The starting design is an antibody Fv set against a nucleotide pyrophosphohydrolase from Burkholderia. A structure prediction model supplies every structure and binding outcome described here; none was measured.

Target sequence: MMAEEKKVLPRPLNPGEEQLQLPENPTLHDFQDYVVKLKEIRGFKNEKKNAFILLTKELGDLAQAMRETWPDNENLSPDTQHVIGLKLADIFVYLLDLASQHDVSLEPAFREREEINKRREWDAAHRA

Starting design: VH: EVQLVESGGGLVQPGGSLRLSCSASGFTFSDYTMHWVRQVPGKGLVWISFTSRTGKSTAYADSVRGRFIISRDNAKNTLYLEMNNLRGEDTAVYYCARDGFGLDDWGQGTLVTVSS VL: DIQLTQSPDSLAVSLGERATINCKSSQSLYEKLVKLNALNWYQQRPGQPPRLLIHWASLRASGVPDRFSGSGFGTDFTLTITSLQAEDVAIYYCQQFKGKTMTFGQGTKLEIK

Predicted complex (target, then binder):
Amino acid sequence: MMAEEKKVLPRPLNPGEEQLQLPENPTLHDFQDYVVKLKEIRGFKNEKKNAFILLTKELGDLAQAMRETWPDNENLSPDTQHVIGLKLADIFVYLLDLASQHDVSLEPAFREREEINKRREWDAAHRA
Amino acid sequence: EVQLVESGGGLVQPGGSLRLSCSASGFTFSDYTMHWVRQVPGKGLVWISFTSRTGKSTAYADSVRGRFIISRDNAKNTLYLEMNNLRGEDTAVYYCARDGFGLDDWGQGTLVTVSS
Amino acid sequence: DIQLTQSPDSLAVSLGERATINCKSSQSLYEKLVKLNALNWYQQRPGQPPRLLIHWASLRASGVPDRFSGSGFGTDFTLTITSLQAEDVAIYYCQQFKGKTMTFGQGTKLEIK
Repeated sequence: MMAEEKKVLPRPLNPGEEQLQLPENPTLHDFQDYVVKLKEIRGFKNEKKNAFILLTKELGDLAQAMRETWPDNENLSPDTQHVIGLKLADIFVYLLDLASQHDVSLEPAFREREEINKRREWDAAHRA
Repeated sequence: EVQLVESGGGLVQPGGSLRLSCSASGFTFSDYTMHWVRQVPGKGLVWISFTSRTGKSTAYADSVRGRFIISRDNAKNTLYLEMNNLRGEDTAVYYCARDGFGLDDWGQGTLVTVSS
Repeated sequence: DIQLTQSPDSLAVSLGERATINCKSSQSLYEKLVKLNALNWYQQRPGQPPRLLIHWASLRASGVPDRFSGSGFGTDFTLTITSLQAEDVAIYYCQQFKGKTMTFGQGTKLEIK
């Protein structure tokens, strides 16, 4: 059953997908724009609630991958690095998608958060 | 564009030592895991070692563990392989390779000959 | 360590025809979390360093022609070259990257008949 479902042949590209590219040294704006175009080209209809649910699933998958590395005290193999990297990329796509769906530009939001945090009094829990 | 240039190969006696270098250019060296792979002339490829982008994670093939030391200097864009207690079976062409989407860039190799 | 056995050790194929190279792993290479198999394919032409052809069992590397394709799952993998050209004369290697160490298959020499 599962072996039959795991054919590894790559799919043909959708129309327009070959033109979907990130510029060199992309900005956060470029990443958000890329994900907006990606959804149109691939016909994804991830509404806000579904995008959040999918993000939560990906965080769980990442936690599972990290748990399996815990005994090795962070001596990360190339396999582990690639696997964790792919999961972090998946999470990043959903963050970009959620930001765009709420009309948020991540770079200004990050700058605003950091200006607030620079004047913040931190408790002991954050310093642990 | 991406270039990897190995150096430091040569003739050495059994029990001797050699240090290989791999000079990298055309990409951000500190973003990539790097590998050494060797090949006895006329034979297949044998993986030797990797070092993670920061050098904090390493691993070695059983045949070289304890004798070879991989390291990197990200300020100099250079990968190293220190080879100690060399044996005849270590005679090979040694390649450095970048781990991007697989080992997607390789140097031209440097020959190490271990002979009396 | 995970061992890789390629078959055949060598083959001769006519120009324009199909070549098929198999790689068998002693352990599953499947990464469940990402639903991908940790296997690569390389080409080594005479006198040259190896060149990456296929990553994650089926994904062509940049600049690799469409006539190269990879497939397989778990322990059994195949490299297929269609419309064989003279420049495809080389030794082909599979390579696993599951776990902490890597290994290569013994290689398959492809020649023009």

Residues are numbered sequentially along each chain. The prefixes H: and L: mark the antibody's heavy and light chains, and unprefixed residues belong to the target.

The heavy chain sits where a target loop runs into a helix. H:Ser57 and H:Thr58 hydrogen-bond to Leu76 and Asn75, H:Phe50 and H:His35 lie against Pro78, and H:Thr33 and H:Asp99 hydrogen-bond to Gln81 and His82. The light chain covers the neighbouring helical surface, including Ala65, Val83 and Leu86. It also reaches Lys6 and Val8 near the N-terminus, and L:Lys100 forms a salt bridge with Asp72.

The first variant combines H:S52T and H:D99F. H:Ser52 only grazes Gln81, while H:Asp99 in CDR-H3 hydrogen-bonds to His82. The modelled interface deteriorates. No reliable pose emerges, so the new contacts cannot be read. Phenylalanine cannot keep the aspartate's hydrogen bond, but either mutation could be responsible.

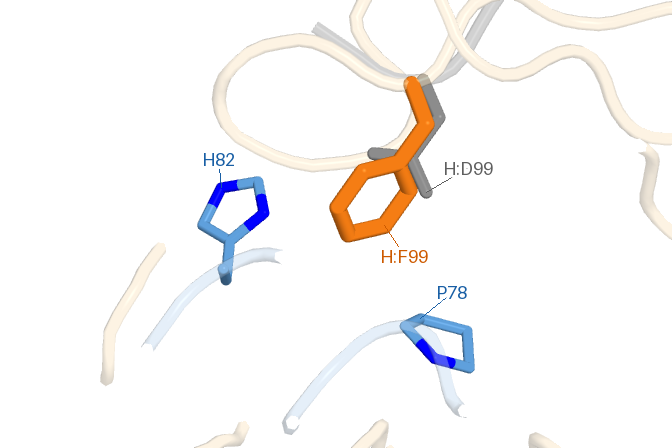
H:D99F beside Pro78 and His82, with the old side chain in gray, the new one in orange and target residues in blue. Throughout, dashed lines are the polar contacts of just the one model drawn; the description keeps to bonds found in a majority of the models.

Next come H:F50I, at a CDR-H2 residue resting on Ser77 and Pro78, and L:Y30K, at one with no lasting target contact. Predicted binding is about the same. H:Ile50 meets Leu76 instead, and L:Lys30 stays unengaged. H:Ser57 and H:Thr58 lose their hydrogen bonds while the light chain gains contacts with Pro10, Asp79 and His82, which may compensate. The starting design is kept.

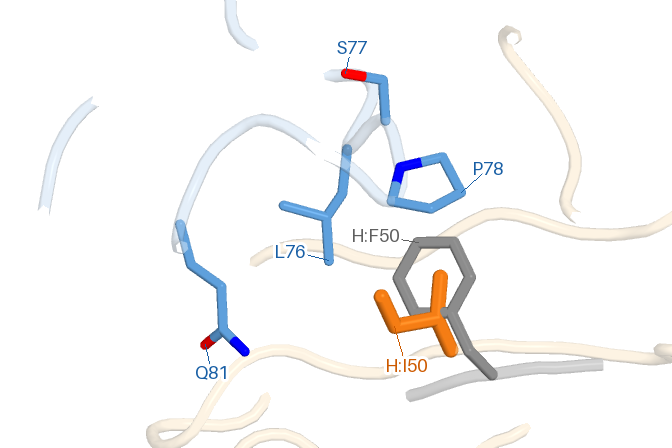
H:F50I with Leu76, Ser77, Pro78 and Gln81.

H:G102L and L:M102I alter CDR-H3 and CDR-L3, where neither original residue consistently touches the target. The modelled interaction gets stronger. H:Leu102 now packs against His82, and L:Ile102 brushes Pro78. Leucine plausibly supplies nonpolar surface that glycine lacks, although the credit cannot be divided. Both mutations are carried forward in what becomes the best design so far.

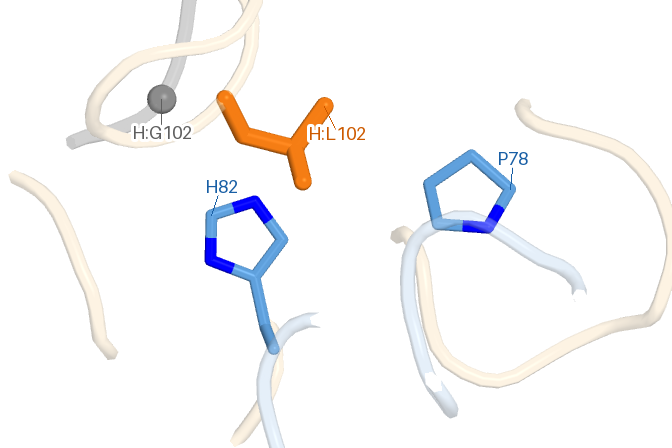
H:G102L with Pro78 and His82.

L:L33F and L:F97L exchange aliphatic and aromatic side chains. L:Leu33 in CDR-L1 lies against Asp61, Gln64 and Ala65, with a backbone hydrogen bond to Lys87, and L:Phe97 rests on Asp79. The pair is predicted to destabilize the complex. L:Leu97 still touches Asp79, but L:Phe33 trades Asp61 and Lys87 for Glu68. The ring may fit the helix less well, despite a new salt bridge from L:Lys32 to Glu68.

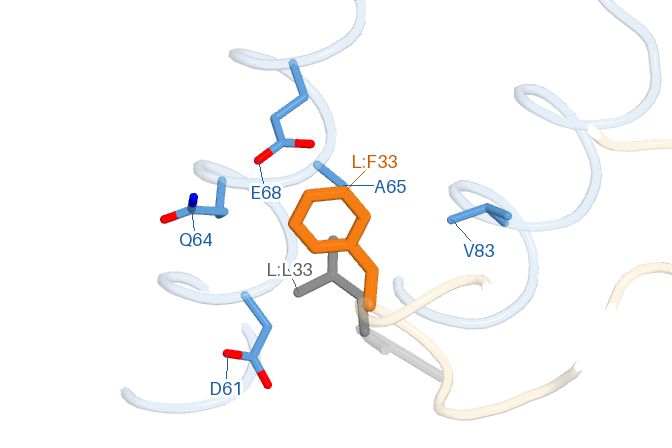
L:L33F with Asp61, Gln64, Ala65, Glu68 and Val83.

Another variant pairs H:D99F with L:E31R. H:Asp99 both hydrogen-bonds to and packs against His82; L:Glu31 touches Val83 and lies near the like-charged Asp79. This design is less likely to bind, by the model. L:Arg31 forms salt bridges with Glu68 and Asp79, but H:Phe99 finds no stable partner, and H:Leu102 loses His82 as H:Phe101 moves onto it. Disruption around His82 may outweigh the new charge pairing.

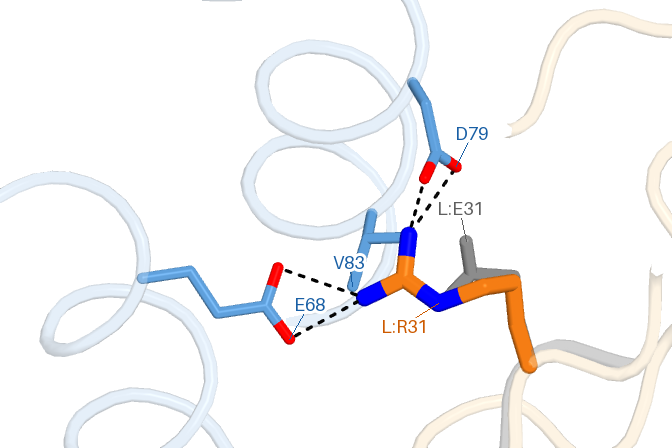
L:E31R with Glu68, Asp79 and Val83.

L:S58G removes a CDR-L2 side chain that only skims Val8 and Pro10. The modelled interface is essentially unchanged. Glycine retains a faint contact with Pro10, suggesting that the serine contributes little. The mutation is not kept.

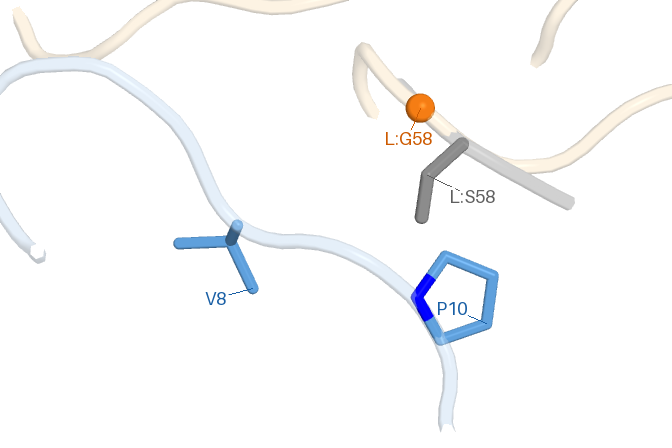
L:S58G with Val8 and Pro10.

L:E31R is then tested alone, replacing the glutamate that touches Val83 and sits close to Asp79. The modelled interface improves. Arginine bridges to Glu68 and Asp79, and the backbone of L:Gly99 gains hydrogen bonds to Ser77 and Asp79, although the heavy chain lets go of Asn75. Turning repulsion into attraction is the likely benefit. This becomes the best design so far, and it implicates H:D99F in the earlier pair's setback.

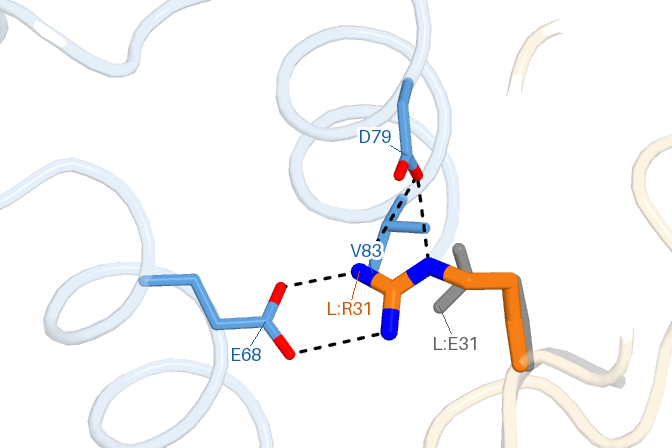
L:E31R with the target's Glu68, Asp79 and Val83.

L:Y30F and L:S58T are conservative changes, at a tyrosine with no regular target contact and the serine skirting Val8 and Pro10. The modelled interaction holds steady. L:Phe30 remains unengaged, and L:Thr58 rests on Pro10, apparently too small a gain to matter. Neither is adopted.

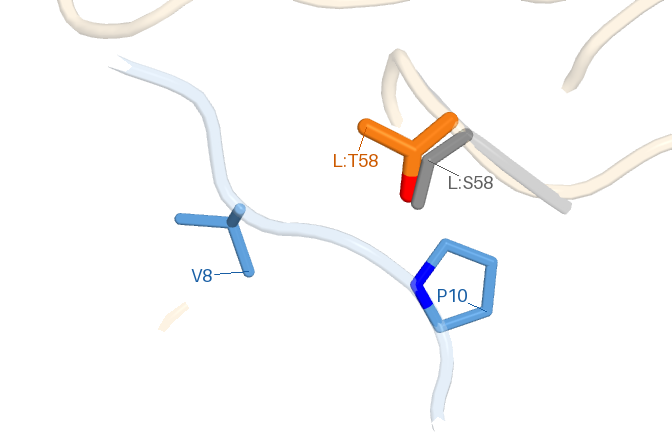
L:S58T with Val8 and Pro10.

H:K56R swaps one positive residue for another in CDR-H2, where the lysine has no persistent partner. The prediction hardly moves. Arginine also fails to engage the target, which probably explains the indifference, and lysine stays.

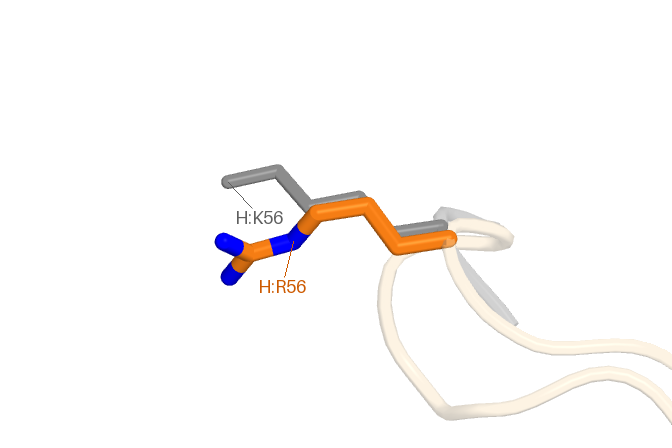
H:K56R, with no target residue near enough to be drawn.

H:T33S trims the CDR-H1 residue that hydrogen-bonds to Gln81, while L:S58Y enlarges the serine at the edge of Val8 and Pro10. Together they are predicted to stabilize the complex. H:Ser33 keeps the hydrogen bond, and L:Tyr58 packs against both Val8 and Pro10. H:Phe50 also reaches Gln81, and H:Ser57 hydrogen-bonds to Asn75. A broad ring plausibly suits the nonpolar N-terminal patch, though neither mutation is tested alone. Both join the best design so far.

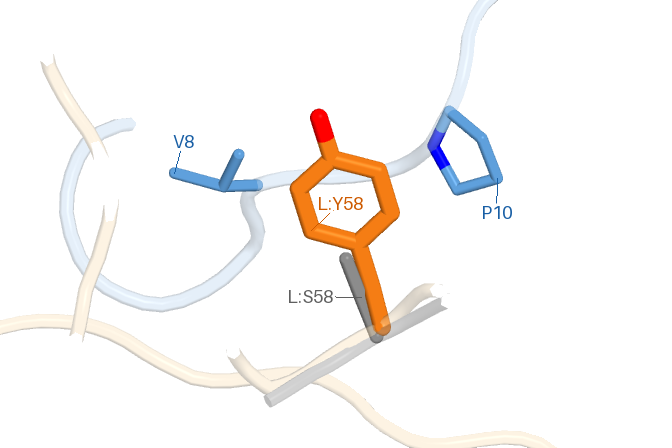
L:S58Y with Val8 and Pro10.

H:L102I and L:L36I each turn leucine into its isomer, one lying against His82 and the other just reaching Leu86. The modelled interaction gets weaker. L:Ile36 remains marginal, while H:Ile102 loses His82 and H:Phe101 settles against His82, Gly85 and Leu86. Hydrogen bonds to Asn75, Ser77 and Gln81 disappear. Branching nearer the backbone may rearrange CDR-H3, although the light-chain change could also contribute.

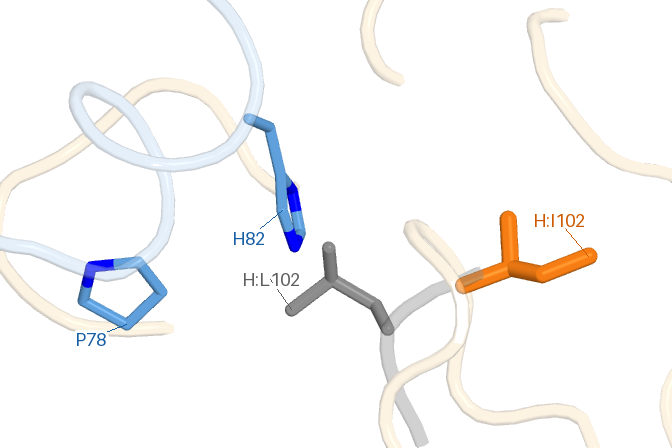
H:L102I with Pro78 and His82.

H:F101L changes a residue that only brushes His82, and L:R31W replaces the arginine paired with Glu68 and Asp79. By the model, binding becomes less likely. H:Leu101 stays peripheral. L:Trp31 contacts Glu68, Thr80 and Val83 but cannot form salt bridges, and L:Gly99 loses its hydrogen bond to Ser77. Packing seems a poor substitute for positive charge at this acidic spot.

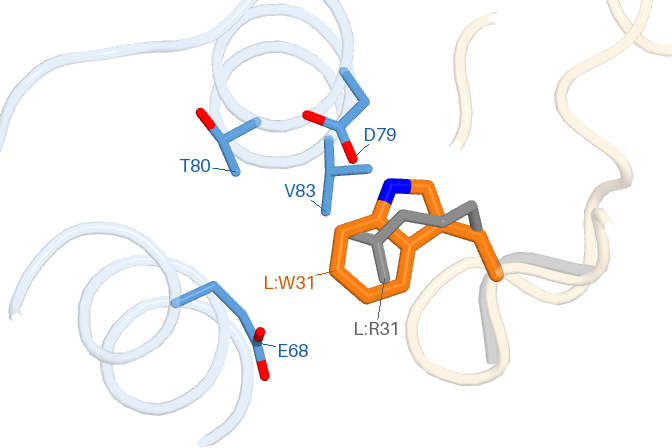
L:R31W with Glu68, Asp79, Thr80 and Val83.

H:K56L and L:I102Y act on a lysine now grazing Asn75 and an isoleucine now seated against Pro78. The modelled interface deteriorates sharply. H:Leu56 makes no lasting contact. L:Tyr102 still meets Pro78, but the heavy chain loses contacts with Asn75, Ser77 and Gln81. The larger ring may crowd this loop, though the missing lysine cannot be ruled out as a cause.

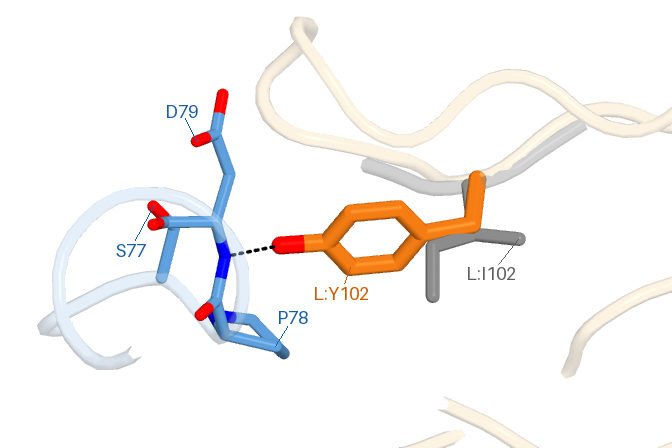
L:I102Y with Ser77, Pro78 and Asp79.

L:L33P and L:W56L replace the leucine now lying across Gln64, Ala65 and Val83 and the tryptophan covering Leu86. The modelled interaction gets much weaker. L:Pro33 has only a backbone hydrogen bond to Lys87, L:Leu56 touches His82 instead of Leu86, and L:Arg31 loses its bridge to Glu68. Both sites give up nonpolar packing, and proline's constrained backbone may also distort CDR-L1.

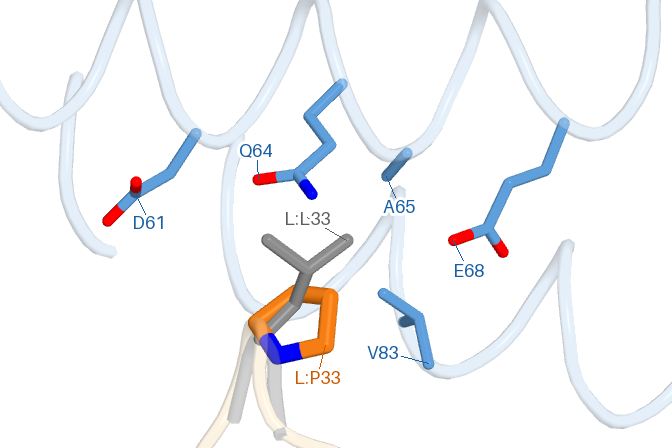
L:L33P with Asp61, Gln64, Ala65, Glu68 and Val83.

L:L33W enlarges that same leucine on Gln64, Ala65 and Val83, while L:Y58M replaces the ring on Val8 and Pro10. The combination is predicted to destabilize the complex. L:Trp33 hydrogen-bonds to Glu68 and, through its backbone, to Lys87, but leaves Val83. L:Met58 spans Val8, Leu9 and Pro10. Elsewhere, L:Phe73 loses Lys6, and heavy-chain hydrogen bonds to Asn75 and Gln81 break. The local gains may come at the price of a shifted fit.

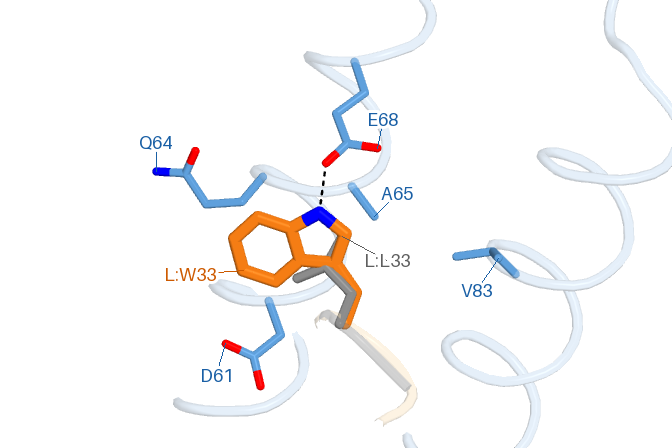
L:L33W with Asp61, Gln64, Ala65, Glu68 and Val83.

L:L33F on its own again changes the residue touching Gln64, Ala65 and Val83. The modelled interface deteriorates. Like tryptophan, phenylalanine reaches Glu68 and leaves Val83, and the same bonds break, from H:Ser57 to Asn75 and from H:Asp99 to Gln81. This isolated result suggests that aromatic bulk here unsettles even distant parts of the interface.

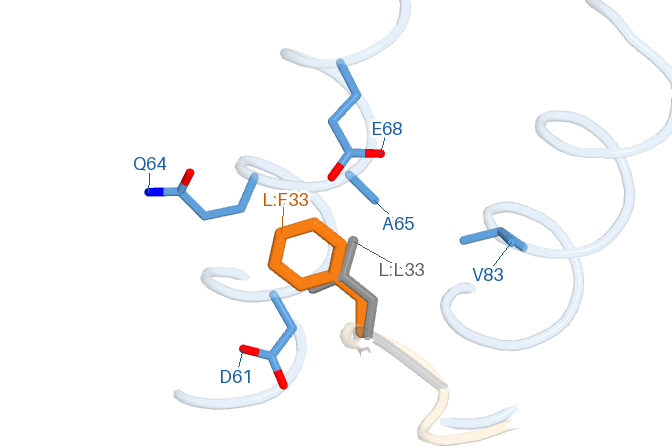
L:L33F with the target's Asp61, Gln64, Ala65, Glu68 and Val83.

H:T58S shortens a residue whose backbone hydrogen-bonds to Asn75, and L:Y58D puts a charge in place of the tyrosine on Val8 and Pro10. The variant is less likely to bind, by the model. H:Ser58 loses its contact, L:Asp58 retains only Pro10, and the side-chain bonds from H:Ser57 to Asn75 and H:Asp99 to Gln81 vanish. Aspartate probably suits the nonpolar patch poorly, but the looser hold on Asn75 may matter too.

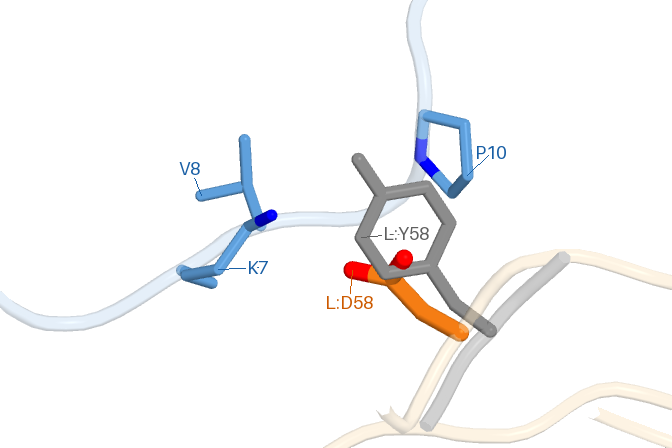
L:Y58D with Lys7, Val8 and Pro10.

The best design overall carries H:T33S, H:G102L, L:E31R, L:S58Y and L:M102I. It is predicted to bind far better than the starting design, and its interface is modelled with confidence.

Final design: VH: EVQLVESGGGLVQPGGSLRLSCSASGFTFSDYSMHWVRQVPGKGLVWISFTSRTGKSTAYADSVRGRFIISRDNAKNTLYLEMNNLRGEDTAVYYCARDGFLLDDWGQGTLVTVSS VL: DIQLTQSPDSLAVSLGERATINCKSSQSLYRKLVKLNALNWYQQRPGQPPRLLIHWAYLRASGVPDRFSGSGFGTDFTLTITSLQAEDVAIYYCQQFKGKTITFGQGTKLEIK

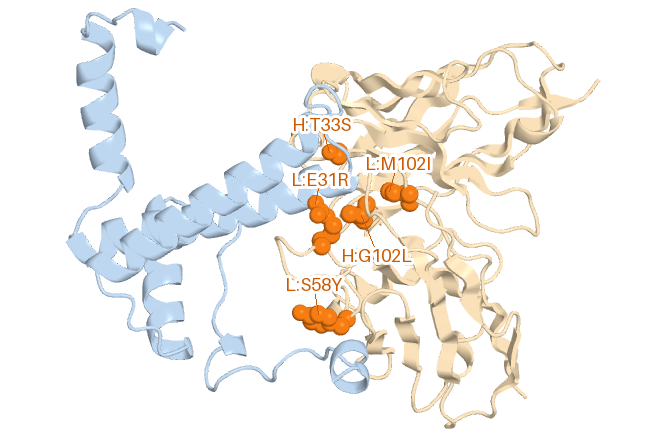
The whole final complex, with the target in pale blue, the binder in pale orange and side chains that differ from the start as orange spheres.

For this target, the predictions favor a positive side chain facing Glu68 and Asp79, with arginine at L:31 the best-supported single change. They favor small polar residues at H:33 and H:99 for hydrogen bonds to Gln81 and His82, along with an undisturbed CDR-H2 hold on Asn75 and Leu76. Medium-sized aliphatic residues suit the packing sites: leucine at L:33 against Gln64, Ala65 and Val83, leucine at H:102 against His82, and isoleucine at L:102 against Pro78. Aromatic rings are favored at L:56 over Leu86 and L:58 over Val8 and Pro10. The evidence for L:56, L:58, H:33 and both positions 102 rests largely on paired mutations.

The predictions argue against a negative charge beside Asp79 and against aromatic bulk at H:99 or L:33. More tentatively, they disfavor proline at L:33, isoleucine at H:102, tyrosine at L:102 and aspartate at L:58. A new local contact is favored only when the surrounding network of hydrogen bonds and salt bridges largely survives it.